Designing a minibinder against the thioesterase YigI

The target is YigI, a medium/long-chain acyl-CoA thioesterase from Gemmatimonadota, possibly represented here by a single domain.

Target sequence: MTRSRAARTGGVRDADARSLIESILADSEAIVALGVTLEELGEDTAVLRMAKQPELTRGDGTIYHGGPVASLIDIAGDMVVAVRAGGGVPTISLRVDYLRPCTGPYLLATARLRRFGRTISVSDIDVHDDQGRLCAVGRGTYSSLVG

Starting binder, 65 residues: SDSDYSPEQLQSIAARAKELADKGNPMAAVSLRLVASYASEEDRALLKRFLIEEGMAEKDLEIVS

This is the structural model for those sequences.
């Protein structure tokens, strides 16, 4: 409930952050191919959506491949850093734990900025399916310098 | 109050913004407004100096004031 007041301050900063993220997502053919879009934006948080595609799943089309899931995690973590850094940043390392099979018509990656440092930034990411089941988690470490 | 921006970050931001501005890309202004909204007065002043060094147009320098 108290978060609604931050959402009501959707002024120039919120609009600029949304524009920056959407520009980054649109400028990469790899990201466009993944079908990753911005679902929600908050204070140092973002939710990205990736719709199911045959190319992103194992042979029977039921379970998302781990690579696309890791890519979604990497991108989501990058976006919350990018808002503070003023642009997309290189990934230094990425840890992904696959907790259960990711399934369903789409996945949601919720990224939270943990630290915006002078040289190193850190994000935490949770991946949920359409039914709210936590299916993967990640930690991204990024350069704090625009790439 | 205190900012996490290093001089190296601010220089990189200025260089990238100039590159975007030279291409007519509106994300130059968007990037600068975002950074300015988080930056301390001291960091904004340093960013402005780097933008001047890059040859950024005066209208864009006002963004970080």
């Amino acid at each position: 409930m108290t978060r609604s007041r931050a959402a009501r301050t959707g002024g120039v900063r919120d609009a600029d952050a949304r524009s920056l993220i959407e520009s980054i997502l649109a400028d990469s053919e790899a990201i466009v191919a993944l079908g990753v879009t911005l679902e929600e934006l908050g204070e140092d948080t973002a939710v990205l959506r990736m719709a199911k595609q045959p190319e992103l799943t194992r042979g029977d089309g039921t379970i998302y491949h781990g690579g696309p899931v890791a890519s979604l995690i990497d991108i989501a973590g990058d976006m919350v850093v990018a808002v503070r850094a003023g642009g997309g940043v290189p990934t230094i390392s990425l840890r992904v734990d696959y907790l259960r099979p990711c399934t369903g018509p789409y996945l949601l990656a919720t990224a939270r900025l943990r630290r915006f440092g002078r040289t190193i930034s850190v994000s935490d990411i949770d991946v949920h399916d359409d039914q709210g089941r936590l299916c993967a988690v990640g930690r991204g470490t990024y350069s704090s310098l625009v790439g | 109050s205190d900012s996490d921006y290093s001089p190296e970050q601010l220089q990189s931001i200025a260089a990238r913004a100039k590159e975007l501005a030279d291409k007519g890309n509106p994300m130059a202004a968007v990037s600068l407004r975002l950074v300015a909204s988080y930056a301390s007065e001291e960091d904004r002043a340093l960013l402005k100096r780097f933008l001047i060094e890059e040859g950024m147009a005066e209208k864009d320098l006002e963004i970080v004031s």

The site takes in the target's helical stretches Arg13 to Ser23 and Val83 to Ala85, the strand residue Phe116, and loops around Gly86, Arg118 and Val146. The binder meets it with an N-terminal loop and two helices. Nothing here has been measured: structures and outcomes alike come from computation. Each design makes substitutions in the current lead, initially the starting binder, and is compared with it.

1. What follows from changing tyrosine 5 to leucine and serine 6 to glutamate in the binder's N-terminal loop? Tyr5 hydrogen-bonds to the backbone of target Arg84 and rests against target Phe116, while Ser6 touches target Arg118. Predicted binding is much weaker, and the design is dropped. Leu5 still meets Phe116 and Glu6 forms a salt bridge with Arg118, but the Arg84 bond disappears, as does one from binder Ser12 to target Val146. The new charge pair may be poor compensation.

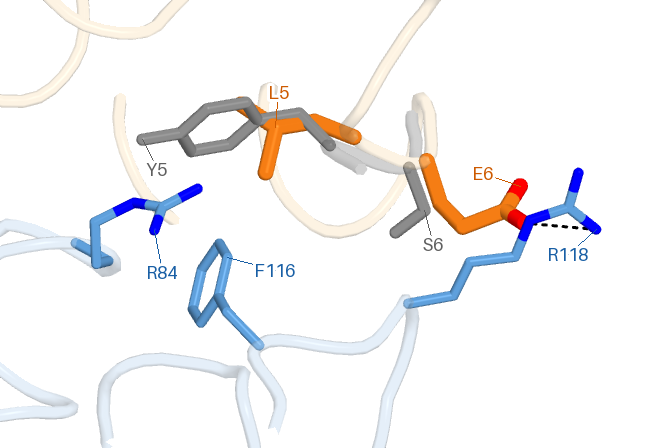
Tyrosine 5 to leucine and serine 6 to glutamate near target Arg84, Phe116 and Arg118, with old side chains gray, new ones orange and target residues blue. These views use one predicted model apiece and draw its polar contacts as dashes; the text follows the consensus of the predictions, so the two can differ.

2. Proline 7, in helix 1, grazes target Arg118, and valine 30, in helix 2, touches target Asp16. How does changing proline 7 to aspartate and valine 30 to leucine compare? Predicted binding is about the same, so the current lead stays. Asp7 finds no lasting partner. Leu30 extends to target Ser19 and Leu20, but binder Leu34 loses target Arg13, so gains and losses may cancel.

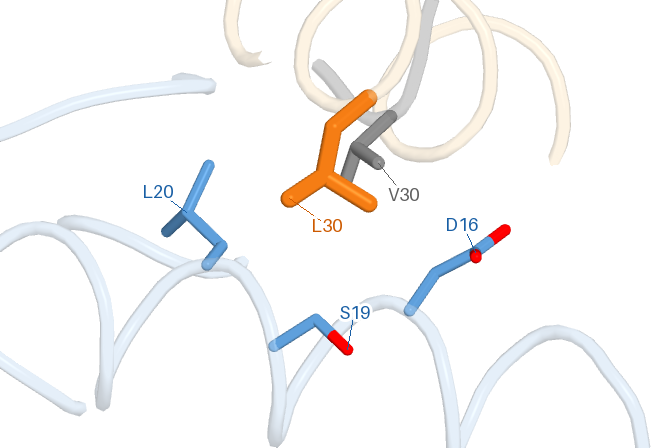
Valine 30 to leucine, with target Asp16, Ser19 and Leu20.

3. What about tyrosine 5 to valine with tyrosine 38 to aspartate? Tyr5 engages target Arg84 and Phe116, and Tyr38, in helix 2, lies against target Arg13, Val83 and Arg84. The design is rejected with far weaker predicted binding. It has no reliable modelled placement, so its contacts are unknown. Aspartate might seem suited to arginines, but removing both rings probably costs too much contact surface.

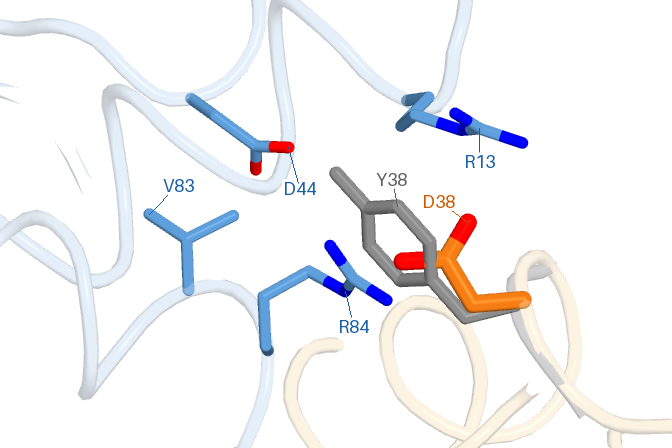
Tyrosine 38 to aspartate, overlaid on the earlier design's pose near target Arg13, Val83 and Arg84.

4. In helix 2, serine 31 hydrogen-bonds to the backbone of target Gly86, and leucine 34 touches target Arg13, Asp16, Ala17, Leu20 and Val83. What results from serine 31 to methionine and leucine 34 to valine? Predicted binding hardly moves, and neither is kept. Met31 lies against Gly86, while the shorter Val34 gives up Arg13 and Ala17. Binder Gln9 and Ser37 also lose hydrogen bonds. Methionine's bulk may compensate, though the contacts do not clearly explain the tie.

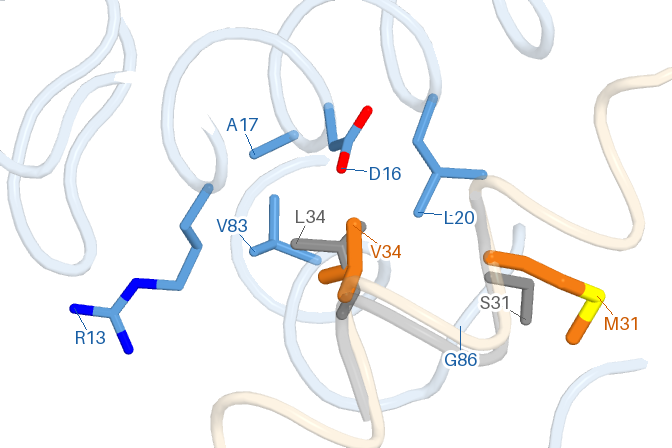
Leucine 34 to valine and serine 31 to methionine, with target Asp16, Leu20, Val83 and Gly86.

5. How does the binder fare with tyrosine 5 to alanine and methionine 27 to threonine? Tyr5 meets target Arg84 and Phe116, and Met27, in helix 2, spans target Ser19, Leu20 and Ser23. Predicted binding weakens, leaving the current lead in place. Ala5 only brushes target Arg118, and Thr27 has just a hydrogen bond to Ser23. Both side chains are probably too short to cover the surfaces their predecessors did.

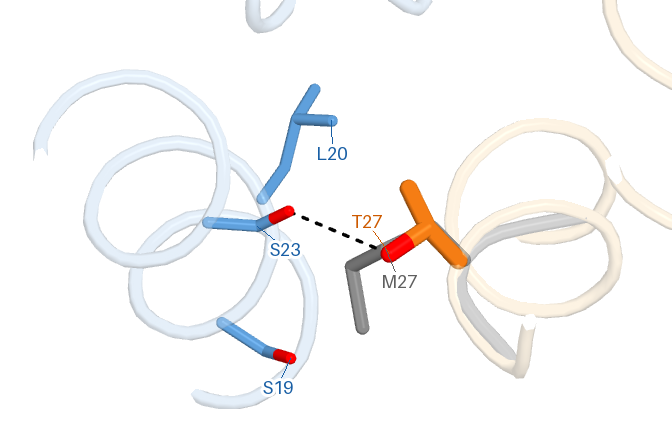
Methionine 27 to threonine, with target Ser19, Leu20 and Ser23.

6. What happens when valine 30 to isoleucine accompanies leucine 34 to valine? Val30 touches target Asp16, and Leu34 sits in the patch around target Ala17, Leu20 and Val83. This pair gives weaker predicted binding and is discarded. Ile30 adds target Ser19, but Val34 retains only Asp16 and Val83, and binder Ser31 loses its bond to target Gly86. Since Val34 was tolerated in design 4, its effect seems to depend on its neighbors.

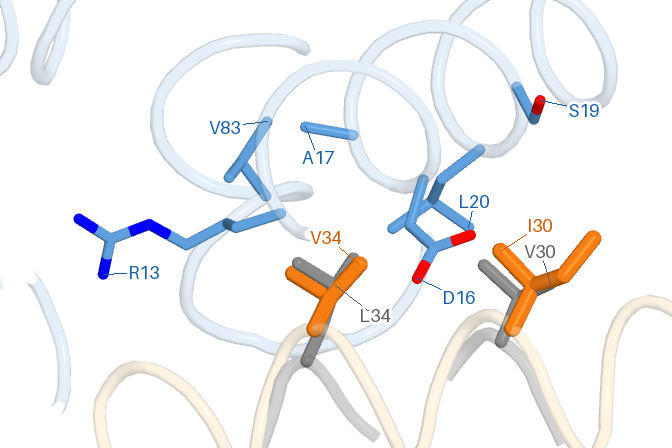
Leucine 34 to valine and valine 30 to isoleucine, with target Asp16, Ser19, Leu20 and Val83.

7. In helix 1, glutamate 8 grazes target Leu145, and serine 12 hydrogen-bonds to the backbone of target Val146. What is the effect of glutamate 8 to lysine and serine 12 to alanine? Predicted binding is stronger, and this becomes the current lead. Lys8 and Ala12 make only glancing contact with Leu145 and Val146, and the hydrogen bond is gone, so the contacts do not account for the gain. Alanine's preference for helices may contribute.

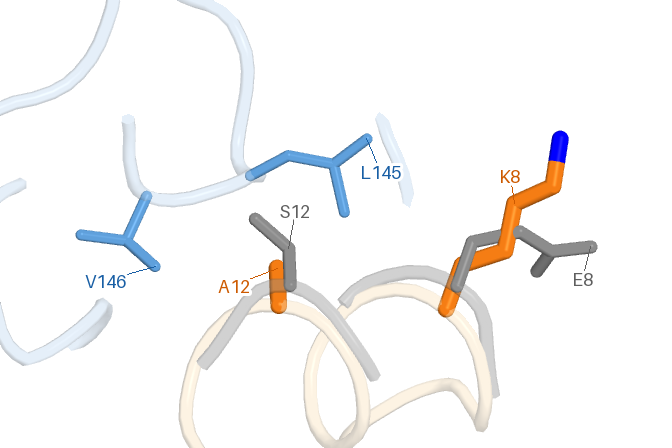
Serine 12 to alanine and glutamate 8 to lysine, with target Leu145 and Val146.

8. What comes of tyrosine 5 to isoleucine with serine 37 to tryptophan? Tyr5 contacts target Arg84 and Phe116, while Ser37, in helix 2, hydrogen-bonds to target Arg13. Predicted binding falls sharply, and the design is set aside. Trp37 spreads across target Arg8, Thr9, Gly10 and Arg13 without serine's bonds. Ile5 merely skims target Arg118, and binder Ser3 loses its bond to Arg84. A loosened N-terminal loop may outweigh the added surface.

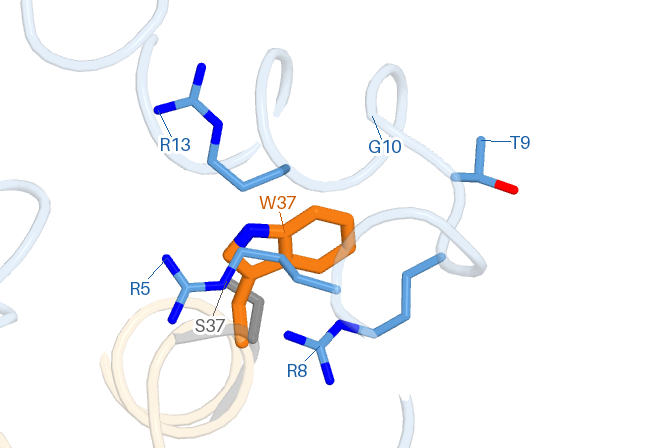
Serine 37 to tryptophan, with target Arg8, Thr9, Gly10 and Arg13.

9. Tyr5 sits by target Arg84 and Phe116, and Met27 now touches target Ser19 and Ser23. Where do tyrosine 5 to glutamate and methionine 27 to alanine leave the design? They leave it with much weaker predicted binding, and are not retained. Glu5 touches target Arg118 without forming a salt bridge, and Ala27 scarcely reaches Ser23. Binder Tyr38 also loses target Val83. Shedding contact at separate parts of the site is the likely cost.

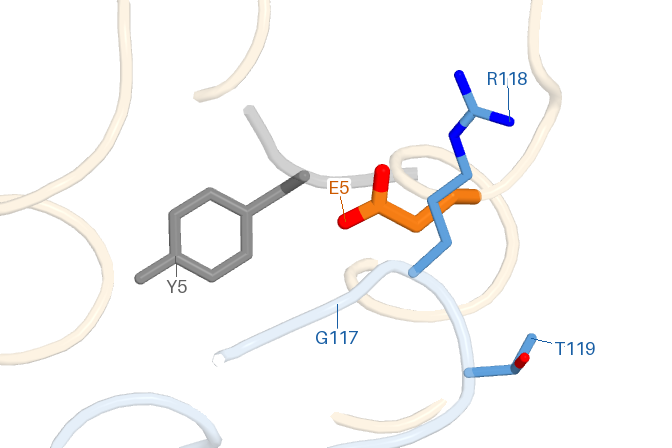
Tyrosine 5 to glutamate near target Gly117, Arg118 and Thr119, with the old binder overlaid on the new pose.

10. How do serine 31 to alanine and tyrosine 38 to lysine perform together? Ser31 touches and hydrogen-bonds to target Gly86, and Tyr38 lies against target Arg13, Val83 and Arg84. Predicted binding is far weaker, so the current lead stands. The binder cannot be placed with confidence. One plausible reason is that lysine removes a broad ring and brings positive charge toward the arginines.

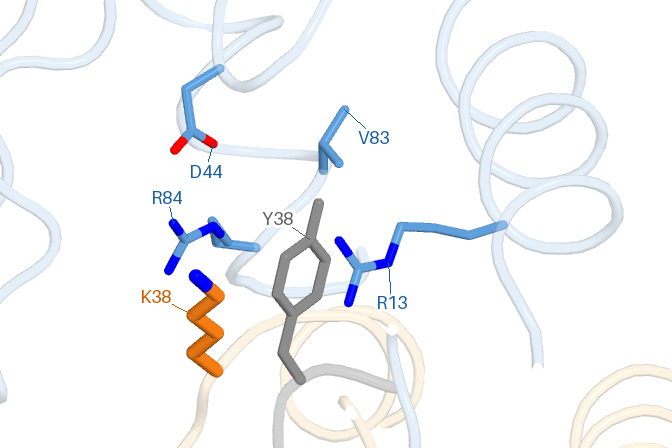
Tyrosine 38 to lysine, overlaid on the earlier design's pose near target Arg13, Val83 and Arg84.

11. Aspartate 4, in the N-terminal loop, forms a salt bridge with target Arg118, while Tyr38 covers target Arg13, Val83 and Arg84. What do aspartate 4 to asparagine and tyrosine 38 to leucine do? They make predicted binding much weaker and are dropped. Neutral Asn4 loses the bridge and only grazes target Phe116. Leu38 keeps the arginines but misses Val83. Either the missing charge or the missing ring could be responsible.

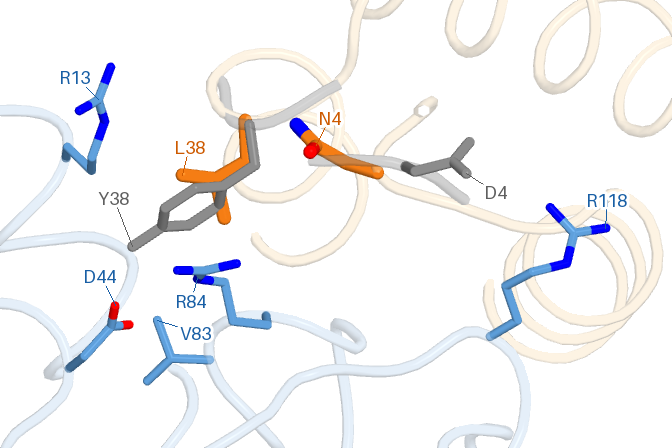
Tyrosine 38 to leucine and aspartate 4 to asparagine, with target Arg13, Val83, Arg84 and Arg118.

12. What if the substitutions are valine 30 to methionine and leucine 34 to methionine? Val30 touches target Asp16, and Leu34 touches target Arg13, Asp16, Ala17 and Leu20. A large drop in predicted binding rules this design out. Met34 keeps those partners, and Met30 moves to target Ser19 and Leu20. Binder Met27 loses Ser19, and binder Ser3 its bond to target Arg84. Crowding among flexible methionines is possible, but the contacts hardly explain so large a loss.

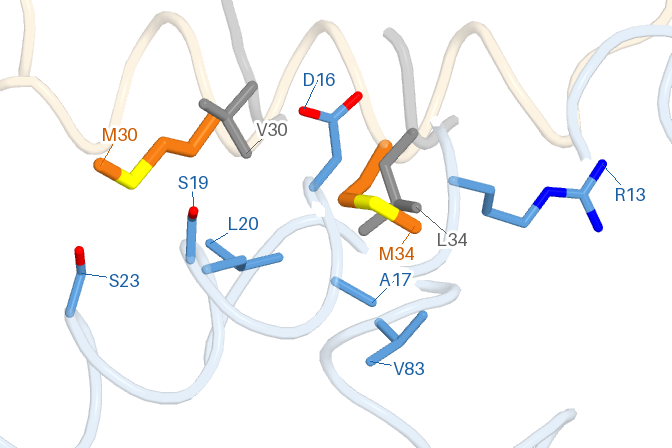
Leucine 34 to methionine and valine 30 to methionine, with target Asp16, Ala17, Ser19 and Leu20.

13. How does leucine 34 to glutamine with tyrosine 38 to lysine turn out? The old side chains share target Arg13, with Leu34 also touching Asp16, Ala17 and Leu20, and Tyr38 touching Val83 and Arg84. Predicted binding is much weaker, and the current lead is unchanged. Gln34 contacts only Ala17 and Val83. Lys38 forms a salt bridge with target Glu43 but sits close to the like charge of Arg84. Repulsion and lost nonpolar contact probably outweigh the bridge.

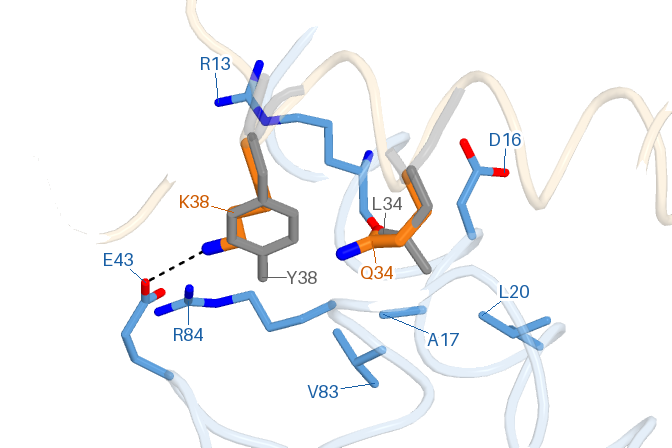
Leucine 34 to glutamine and tyrosine 38 to lysine, with target Ala17, Glu43, Val83 and Arg84.

14. In helix 1, isoleucine 13 brushes target Ala85 and Val146, and arginine 16 rests against Val146. What follows isoleucine 13 to methionine and arginine 16 to glutamate? Predicted binding declines steeply, and both are discarded. The binder shifts, neither new residue keeps a steady target contact, and binder Gln9 lets go of target Ser144. These light contacts may help position the helix.

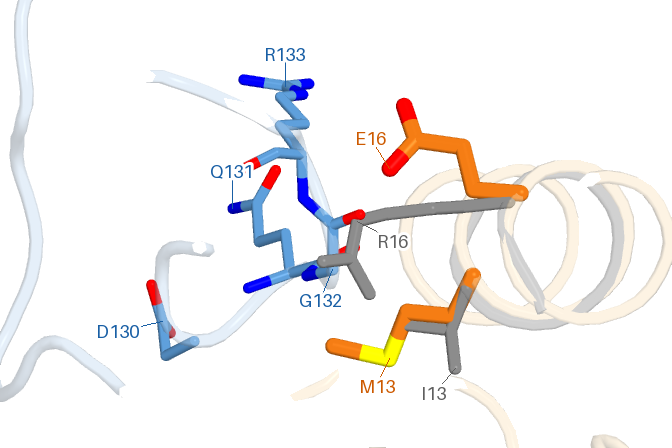
Arginine 16 to glutamate and isoleucine 13 to methionine near target Asp130, Gln131, Gly132 and Arg133, with the old binder overlaid on the new pose.

15. What about arginine 16 to asparagine and tyrosine 38 to phenylalanine? Binder Arg16 touches target Val146, and Tyr38 meets target Arg13, Val83 and Arg84. With stronger predicted binding, this design takes over as the current lead. Both new residues keep the old partners, although binder Gln9 loses target Ser144. The ring at 38 appears sufficient without its hydroxyl, but the contacts reveal neither why the design gains nor which substitution is responsible.

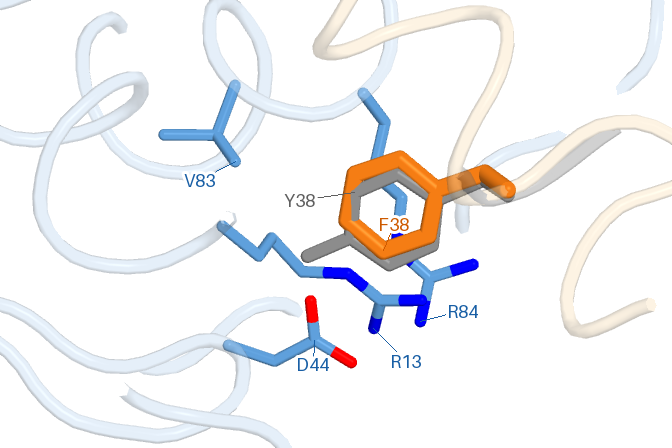
Tyrosine 38 to phenylalanine, with target Arg13, Val83 and Arg84.

16. Tyr5 hydrogen-bonds to target Arg84 and touches Phe116, while Phe38 lies against target Arg13, Val83 and Arg84. How do tyrosine 5 to phenylalanine and phenylalanine 38 to leucine compare? Predicted binding is weaker, so neither is adopted. Phe5 keeps Phe116 but lacks the hydroxyl to bond with Arg84. Leu38 reaches only Arg84, and binder Leu34 loses Val83. The hydroxyl at 5 and the ring at 38 may both matter.

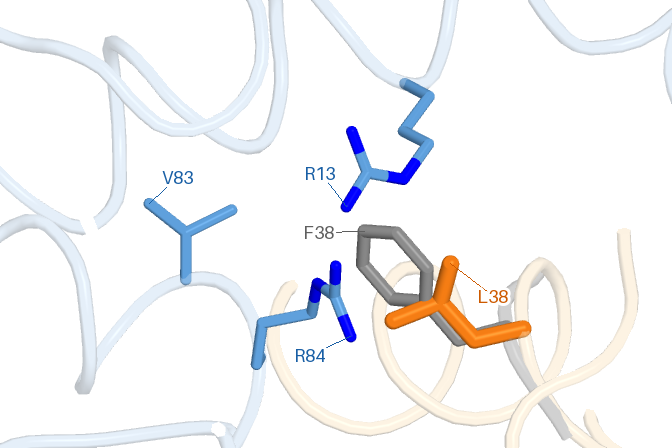
Phenylalanine 38 to leucine, with target Arg13, Val83 and Arg84.

17. What results from methionine 27 to arginine and serine 31 to alanine? Met27 touches target Ser19 and Ser23, and Ser31 hydrogen-bonds to target Gly86. Predicted binding is essentially unchanged, and the current lead remains. Arg27 touches target Leu20 and Ile24, hydrogen-bonds to Ser23 and forms a salt bridge with target Asp27. Ala31 touches Gly86 without a bond. The new polar contacts may only repay that loss and the cost of shedding water.

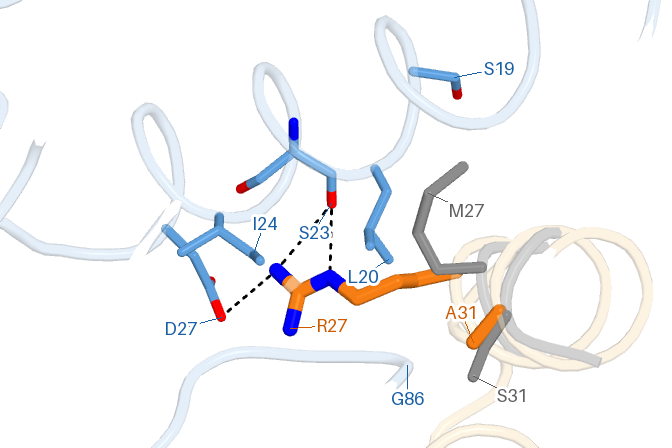
Methionine 27 to arginine and serine 31 to alanine, with target Leu20, Ser23, Ile24, Asp27 and Gly86.

The best overall is design 15, with a confidently modelled interface and much stronger predicted binding than the start. It carries glutamate 8 to lysine, serine 12 to alanine, arginine 16 to asparagine and tyrosine 38 to phenylalanine.

Final sequence: SDSDYSPKQLQAIAANAKELADKGNPMAAVSLRLVASFASEEDRALLKRFLIEEGMAEKDLEIVS

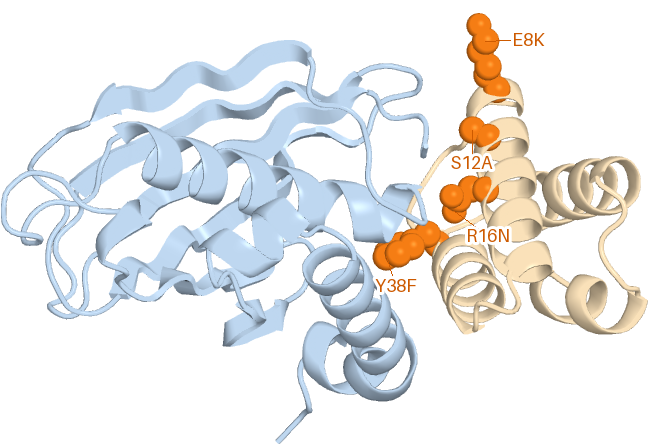
The whole final complex, with the target pale blue, the binder pale orange and side chains that differ from the start as orange spheres.

Because substitutions came in pairs, the preferences at single positions are inferences. In the N-terminal loop, the predictions favor tyrosine at 5, with its ring against target Phe116 and its hydroxyl available to the Arg84 backbone. Every design replacing it has weaker predicted binding. Binder Asp2 and Asp4 supply negative charges for target Arg13 and Arg118. In helix 1, Lys8, Ala12 and Asn16 are favored near target Leu145 and Val146, for reasons the contacts leave open.

In helix 2, the predictions favor an aromatic ring at 38 against target Arg13, Val83 and Arg84, leucine at 34 in the patch around target Ala17 and Leu20, and a long side chain at 27 beside target Ser23. Binder Arg33 pairs with target Asp16, and Ser37 hydrogen-bonds to target Arg13, while positions 30 and 31 allow some variation. The predictions argue against charge or leucine at 38, short residues at 27, methionines at both 30 and 34, and Met13 combined with Glu16. A new salt bridge does not by itself promise stronger predicted binding.